A patch of hydrophobic side chains bordered by acids and exposed backbone poses a double problem: a binder must cover the oily surface without leaving polar groups buried and unpaired. This site, formed by helices and loops of a bacterial carrier domain-containing protein, presented that mixture to a nanobody.

Target sequence: MNDLRQKITVQFHETLDATDSKLLVDELKDDTVLLDSGLDSLGFAILVARLEEELEFDPFVEMEDAVYPVTFGDFIAIYERREAQE

Starting nanobody: QVQLVESGGGLVQPGGSLRLSCAASGSGSMFLLMGWYRQAPGEQRESVASMDMFGKTDYADSVKGRFTISRDNAKNTVALQMNSLKPEDTAVYYCHARNLLRPALPDYWGQGTQVTVSS

Co-folded model of the target and the binder:
């Protein structure tokens, strides 16, 4: 079973490790505010780049309007909406 | 593509205030960093203020306490409130944005708006 949410969650943790950052909450959840997670703005850019390499799409480049996710759940939903489109 | 549209420049007396605004639009217009640079005649372009996507700010020493940058991610805008203006603030002010996803690509720049502080 190929779960987009699981891929995003794994890559989030791997990106924190790659940037020598630590998760600042006990567990990454949909209501986790990204600003409070330990991910900084450069880490966010790296995460999106790594997800583009893995998923072969980047919803942020494709969207007509800028949408800045606030929570981890917001971030995932952006990818889920893009995957659901044809 | 990405467009940065500036407004708010003008002529003002010393001690006065102006508010600059910049609206970003177009596919892929999500930015790690948005801010303002300025360039006076015969001088190099210098950073004035910036704000990243999480709200972290940076200001040039010469404007601290007088200028306030704000960013509205929902509207994809950045603004610069300029108070206590001085003649040395006279310059062309440029909206600046760094691409979130392609940091190796050139930054985006507005066309510039003139701010003149004179009696």
């Amino acid at each position: 079973m190929n779960d987009l949410r699981q891929k995003i969650t794994v890559q989030f943790h791997e990106t924190l490790d790659a940037t020598d950052s630590k998760l600042l909450v006990d567990e990454l959840k949909d209501d986790t505010v990204l600003l409070d997670s330990g991910l900084d703005s450069l880490g966010f850019a790296i995460l999106v780049a790594r997800l583009e390499e893995e998923l072969e799409f980047d919803p942020f480049v494709e969207m007509e309007d800028a949408v800045y996710p606030v929570t981890f759940g917001d971030f995932i939903a952006i990818y889920e909406r893009r995957e659901a489109q044809e | 593509q990405v467009q940065l549209v500036e407004s708010g420049g003008g002529l003002v007396q010393p001690g006065g205030s102006l508010r600059l605004s910049c609206a970003a639009s177009g596919s892929g217009s999500m930015f790690l960093l948005m801010g303002w640079y300025r360039q006076a005649p015969g001088e190099q372009r210098e950073s004035v203020a910036s704000m990243d996507m999480f709200g972290k700010t940076d200001y040039a020493d010469s404007v601290k306490g007088r200028f306030t940058i704000s960013r509205d991610n929902a509207k994809n805008t950045v603004a610069l409130q300029m108070n206590s203006l001085k003649p040395e603030d006279t310059a062309v002010y440029y909206c600046h944005a760094r691409n979130l996803l392609r940091p190796a690509l050139p930054d985006y720049w507005g066309q510039g708006t003139q701010v003149t502080v004179s009696s």

Every structure here was modeled, and every verdict on binding was predicted from those models rather than measured. Numbering runs sequentially along each chain, without an antibody scheme.

At the start, the binder's CDR1 loop lay against target Phe44, Phe60 and Tyr68, CDR2 surrounded target Ser41, and CDR3 reached target Val48 and Glu52. A script made each substitution in the binder, always working from the best design so far.

## Design 1: p.Ser29Met

With p.Ser29Met, in CDR1, the design ranked far worse than the start. The serine had only grazed target Ala66 and Tyr68, and the methionine variant could not be placed reliably on the target. A longer side chain may have lacked room beside this target loop.

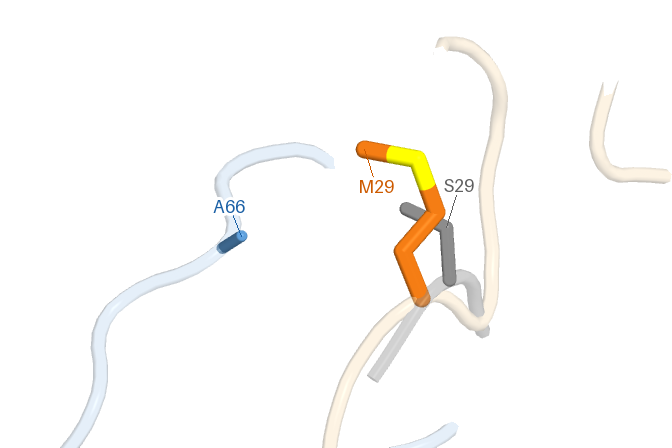
Binder p.Ser29Met near target Ala66, with the old side chain gray, the new one orange and the target blue. These views use one predicted model apiece and draw its polar contacts as dashes; the discussion ignores those that don't recur across predictions.

## Design 2: p.Gly28Tyr

The calculation strongly disfavored p.Gly28Tyr, also in CDR1. Glycine had made faint contact with target Phe60, Val61 and Met63, whereas tyrosine yielded no trustworthy binding arrangement. Glycine permits close approach and unusual backbone angles, and a large ring could have interfered with either.

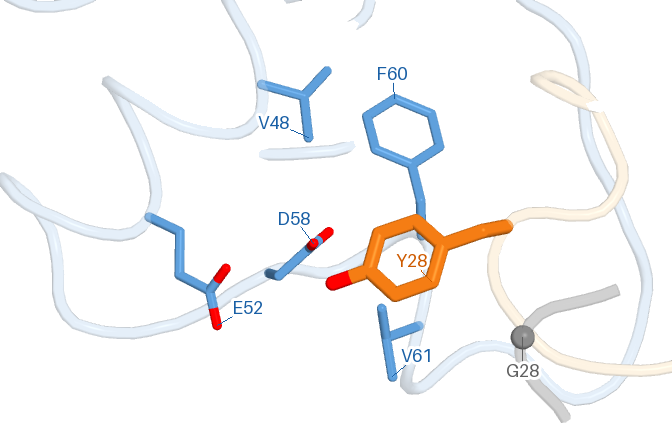
Binder p.Gly28Tyr laid onto the earlier pose, with target Val48, Glu52, Asp58, Phe60 and Val61.

## Design 3: p.Leu100Tyr

The CDR3 substitution p.Leu100Tyr gave a better predicted binder and was carried forward. Leucine had rested against target Phe44 and Ala45. Tyrosine instead met target Val48 and Val61 and hydrogen-bonded to Asp58, while binder Leu101 lost target Phe60 and Val61. A nonpolar ring tipped with a hydroxyl plausibly suited this boundary between hydrophobic and acidic surface.

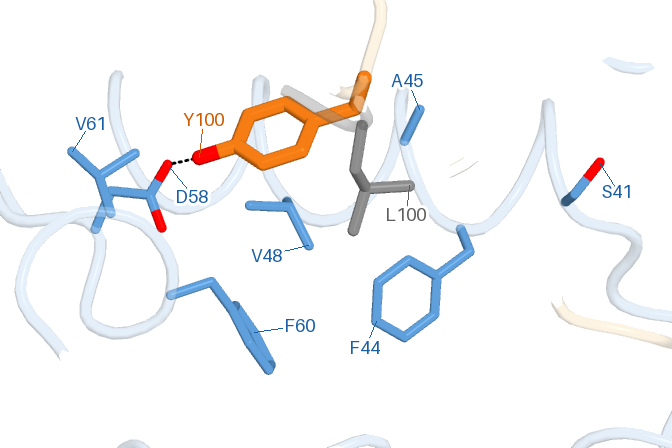
Binder p.Leu100Tyr with target Phe44, Ala45, Val48, Asp58 and Val61.

## Design 4: p.Ser27Arg

Adding p.Ser27Arg in CDR1 was favored, so the best design so far now held Arg27 and Tyr100. The serine had shared a backbone-to-backbone hydrogen bond with target Glu64; arginine bonded to the backbone of target Glu62. Its reach and positive charge probably suited this acidic stretch, although it formed no salt bridge in the model.

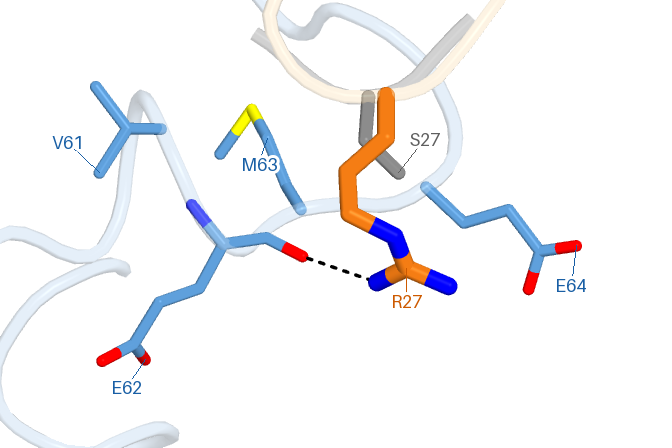
Binder p.Ser27Arg with target Val61, Glu62, Met63 and Glu64.

## Design 5: p.Arg27Leu

A far poorer predicted binder resulted from p.Arg27Leu. Where arginine had bonded to the backbone of target Glu62, the leucine variant found no dependable placement. Leucine's side chain has neither charge nor hydrogen-bond donors, which likely left it mismatched to this polar edge.

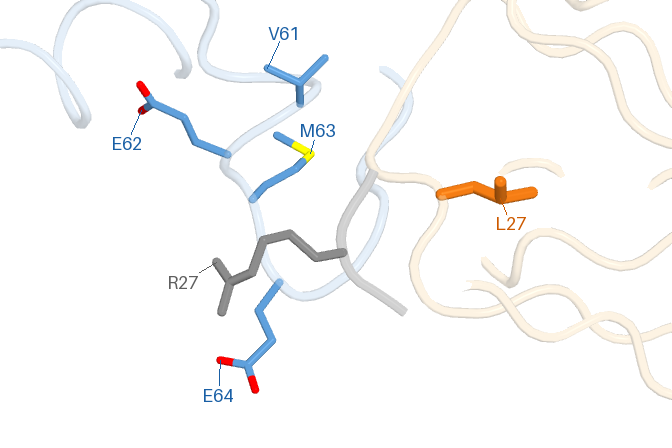
Binder p.Arg27Leu laid onto the earlier pose, with target Val61 through Glu64.

## Design 6: p.Asp52Phe

In CDR2, p.Asp52Phe ranked worse than the best design so far. Aspartate had both touched and hydrogen-bonded to target Ser41, and phenylalanine kept only the touch. New contacts elsewhere, including a bond from the backbone of binder Phe54 to that serine, apparently failed to compensate.

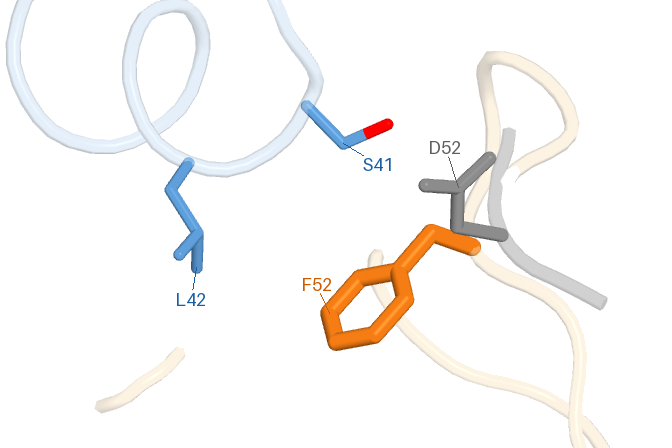
Binder p.Asp52Phe with target Ser41 and Leu42.

## Design 7: p.Gly26Leu

The CDR1 substitution p.Gly26Leu was heavily disfavored. Glycine had brushed target Glu64, and leucine found no lasting partner. In CDR3, binder Tyr100 gained target Val48 and Phe60, but binder Leu101 lost Val48 and binder Arg102 lost its salt bridge to target Glu52. Such distant changes suggested that removing glycine had altered how the nanobody sat.

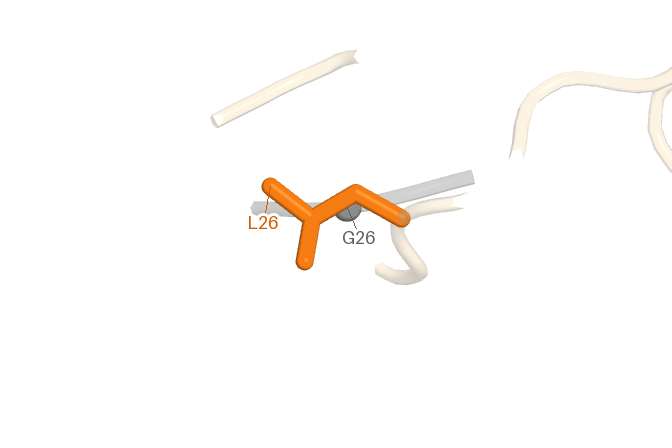
Binder p.Gly26Leu, with the old binder laid onto the new pose and no target residue near enough to draw.

## Design 8: p.Phe54Ile

With p.Phe54Ile, in CDR2, the design ranked far worse. The ring had covered target Leu34, Leu35, Asp40, Ser41 and Phe44, and isoleucine kept all but Ser41. Among other shifts, binder Met30 lost target Phe44, and binder Arg71 traded its hydrogen bond to target Tyr68 for simple contact. Hydrophobicity alone seemed insufficient; the broad, flat ring may have helped seat the surrounding interface.

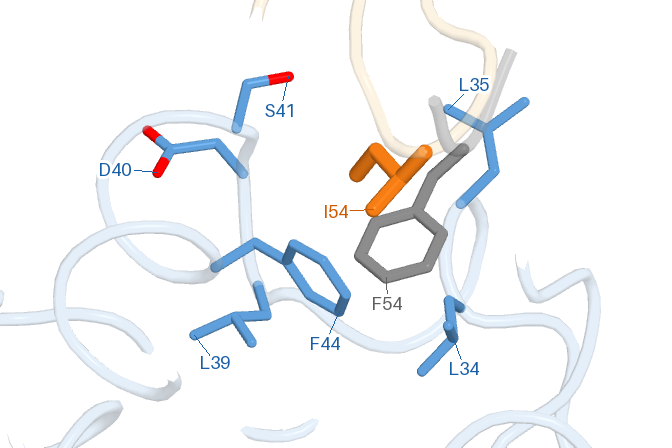
Binder p.Phe54Ile, with the old binder laid onto the new pose, near target Leu34, Leu35, Asp40, Ser41 and Phe44.

## Design 9: p.Asp52Asn

The conservative substitution p.Asp52Asn made a poorer predicted binder. Asparagine stayed against target Ser41 but lost the hydrogen bond. Because the two side chains are nearly the same size, the result pointed to chemistry: a charged carboxylate generally accepts a hydroxyl's hydrogen bond more strongly than a neutral amide does.

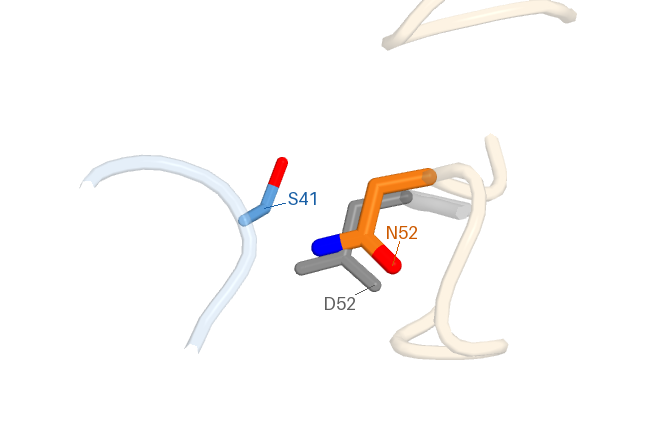
Binder p.Asp52Asn with target Ser41.

## Design 10: p.Leu32Tyr

The calculation disfavored p.Leu32Tyr, in CDR1. In the best design so far, this leucine lay against target Phe44 and Ala45, whereas tyrosine met target Ser41. The larger ring may have fitted less well against the nonpolar face of that helix.

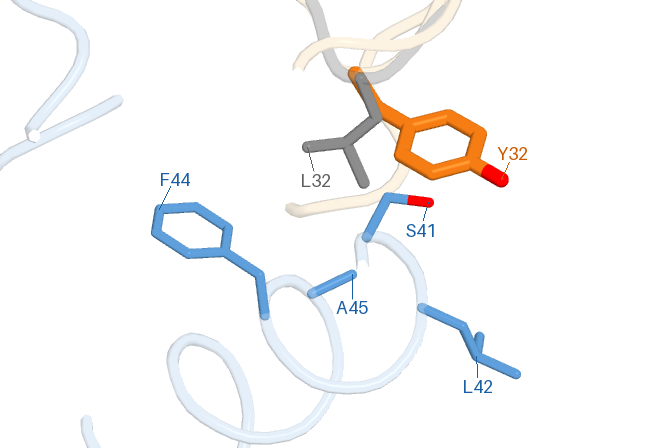
Binder p.Leu32Tyr with target Ser41, Leu42, Phe44 and Ala45.

## Design 11: p.Leu32Phe

At the same position, p.Leu32Phe ranked worse. Phenylalanine likewise exchanged target Phe44 and Ala45 for Ser41, and binder Phe54 lost target Leu34. Since both rings were disfavored, their bulk or shape was a likelier cause than tyrosine's hydroxyl.

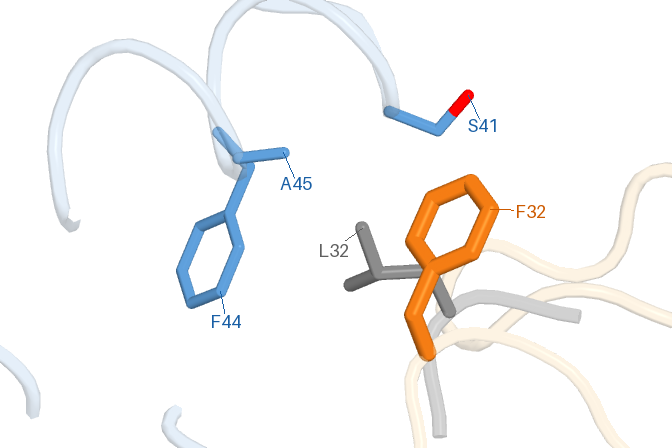
Binder p.Leu32Phe with target Ser41, Phe44 and Ala45.

## Design 12: p.Leu101Phe

In CDR3, p.Leu101Phe left the ranking essentially unchanged and was not kept. Leucine had touched target Ala45 and Val48, while phenylalanine spread across Phe44, Val48, Phe60 and Val61. The position seemed to accept either hydrophobic side chain, and wider contact brought no clear predicted benefit.

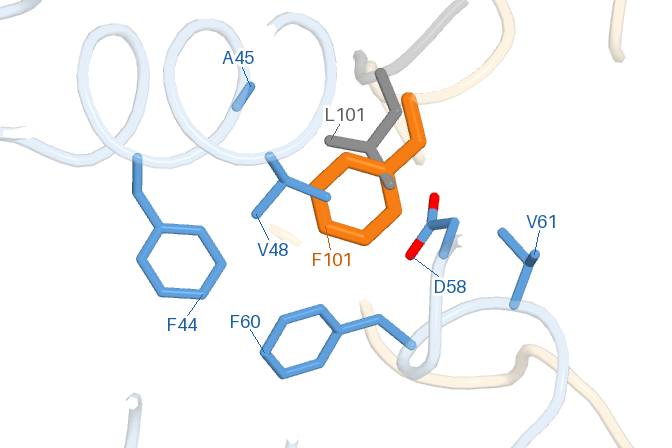
Binder p.Leu101Phe with target Phe44, Ala45, Val48, Phe60 and Val61.

## Design 13: p.Arg27Asn

The design carrying p.Arg27Asn was a poorer predicted binder. Asparagine lost the bond to the backbone of target Glu62 and merely skimmed the stretch from Val61 to Glu64. Its polarity may explain why it cost less than leucine had, but it lacked arginine's length and charge.

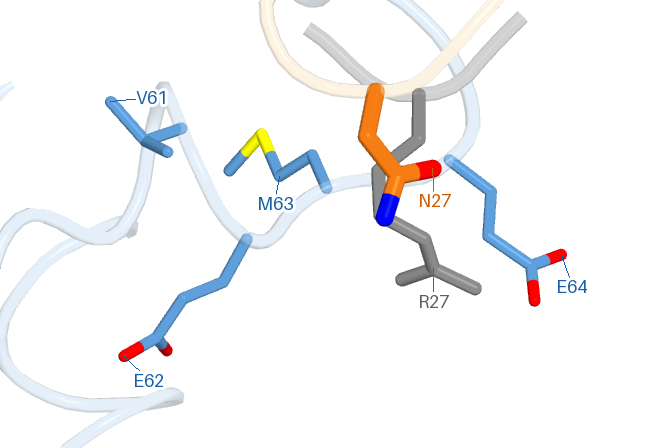
Binder p.Arg27Asn with target Val61, Glu62, Met63 and Glu64.

## Design 14: p.Ser29Leu

The substitution p.Ser29Leu was strongly disfavored. Serine's light contact with target Ala66 and Tyr68 gave way to a complex too uncertain to interpret. As with methionine, either added bulk or loss of the hydroxyl could have disturbed CDR1.

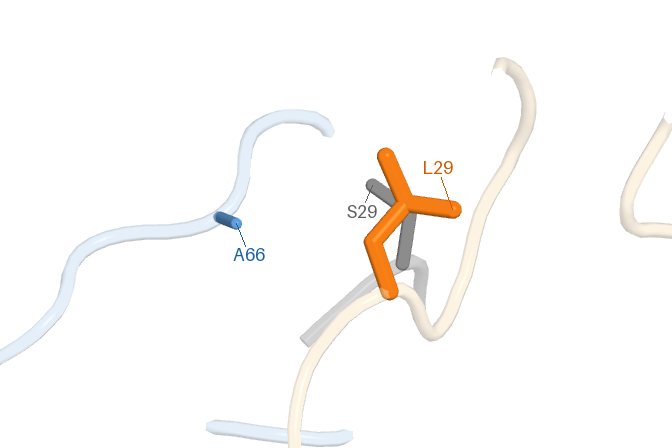
Binder p.Ser29Leu with target Ala66.

## Design 15: p.Met53Phe

In CDR2, p.Met53Phe ranked worse. Both side chains lay against target Phe44 and Tyr68, so their own contacts did not explain the result. Neighboring binder Phe54 did lose target Phe44, hinting that flexible methionine shared the space more easily than a rigid ring.

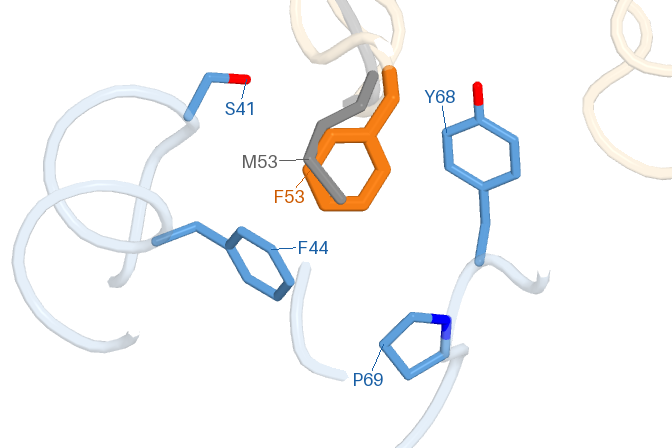
Binder p.Met53Phe with target Ser41, Phe44, Tyr68 and Pro69.

## Design 16: p.Asp52Ser

Introducing p.Asp52Ser gave a poorer predicted binder. The shorter side chain scarcely reached target Ser41, and binder Phe54 lost target Leu34. Phenylalanine, asparagine and serine had each forfeited aspartate's hydrogen bond to target Ser41, which supported the inference that this bond mattered.

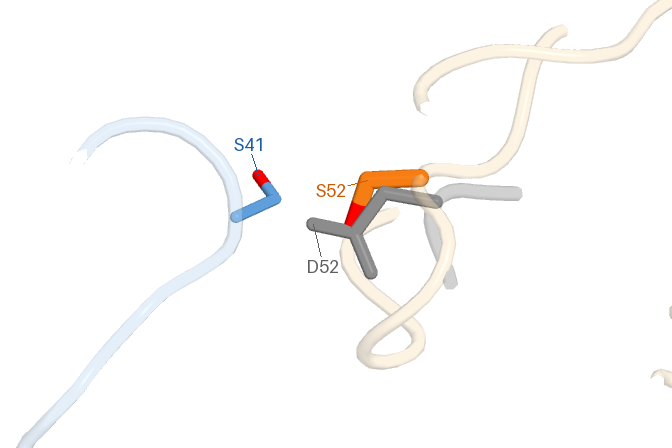
Binder p.Asp52Ser with target Ser41.

## Design 17: p.Met30Pro

In CDR1, p.Met30Pro was disfavored by the calculation. Methionine had nestled among target Phe44, Phe60 and Tyr68; proline kept the latter two but exchanged Phe44 for Met63. Its compact ring probably reached less deeply into the aromatic cluster and may also have constrained the loop.

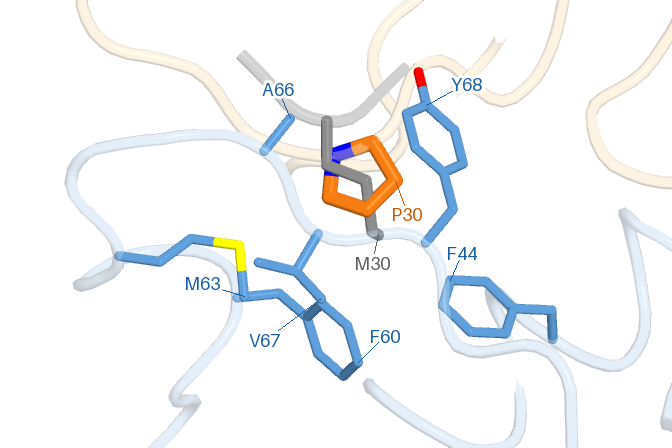
Binder p.Met30Pro with target Phe44, Phe60, Met63 and Tyr68.

## Design 18: p.Ser29Val

With p.Ser29Val, the design ranked far worse. Even this modest enlargement beside target Ala66 and Tyr68 left no credible model of the complex. Serine's slight contacts could not account for such sensitivity, and because every replacement was both larger and nonpolar, size and polarity could not be separated.

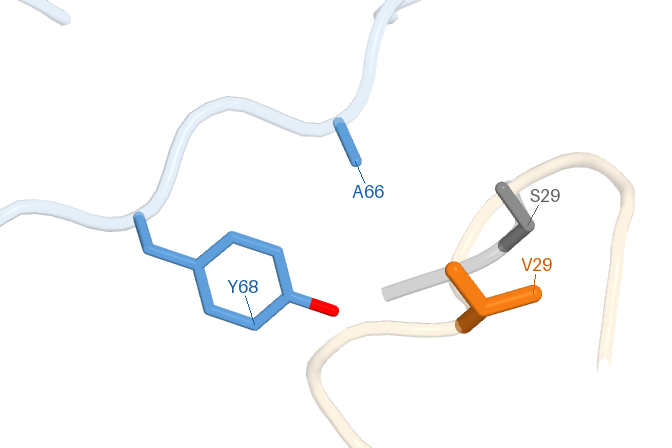
Binder p.Ser29Val with target Ala66 and Tyr68.

## Design 19: p.Met30Phe

The substitution p.Met30Phe produced a far better predicted binder and was kept. Phenylalanine retained target Phe44, Phe60 and Tyr68 and added Val67 and Pro69. Meanwhile, binder Tyr100 took over target Ala45 and Val48 from binder Leu101. The new ring probably filled the aromatic hollow more completely than methionine or proline could.

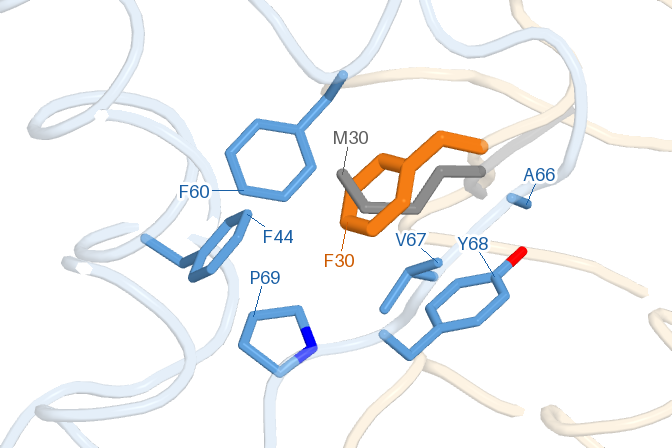
Binder p.Met30Phe with target Phe44, Phe60, Val67, Tyr68 and Pro69.

## What the target wanted

The best design overall combined p.Ser27Arg, p.Met30Phe and p.Leu100Tyr. It ranked far better than the start, and its interface was modeled with confidence.

Final nanobody: QVQLVESGGGLVQPGGSLRLSCAASGRGSFFLLMGWYRQAPGEQRESVASMDMFGKTDYADSVKGRFTISRDNAKNTVALQMNSLKPEDTAVYYCHARNYLRPALPDYWGQGTQVTVSS

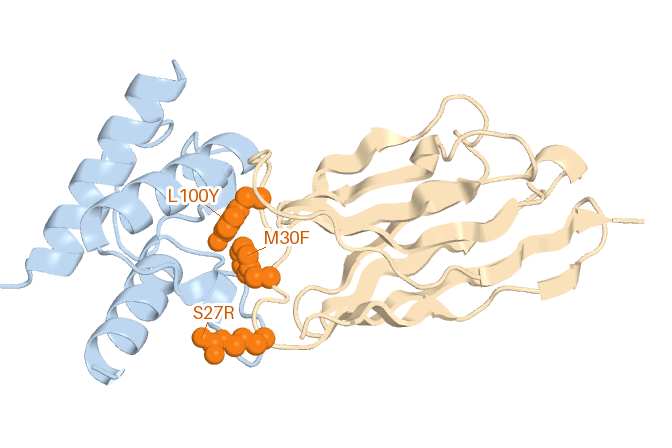
The final complex, with the target pale blue, the binder pale orange and side chains that differ from the start as orange spheres.

The predictions favored a hydrophobic center of well-matched shapes: binder Phe30 among target Phe44, Phe60 and Tyr68, and binder Phe54 over target Leu34, Leu35 and Ser41. Rings did not help everywhere. Binder Leu32 and Met53 were preferred to their aromatic replacements, and binder position 101 accepted leucine or phenylalanine about equally.

Around that center, the calculation favored specific polar partners: a long, positive donor at binder position 27 for the backbone of target Glu62, a carboxylate at 52 for target Ser41, and tyrosine at 100 for target Asp58. Binder Arg71, Asn76 and the backbone of Phe31 also hydrogen-bonded to target Tyr68, although those positions were never varied.

The changes most strongly disfavored were leucine at binder position 27, isoleucine at 54, and larger residues in place of binder Gly26, Gly28 or Ser29. Those small CDR1 residues touched little of the target, yet the predictions consistently favored leaving them alone.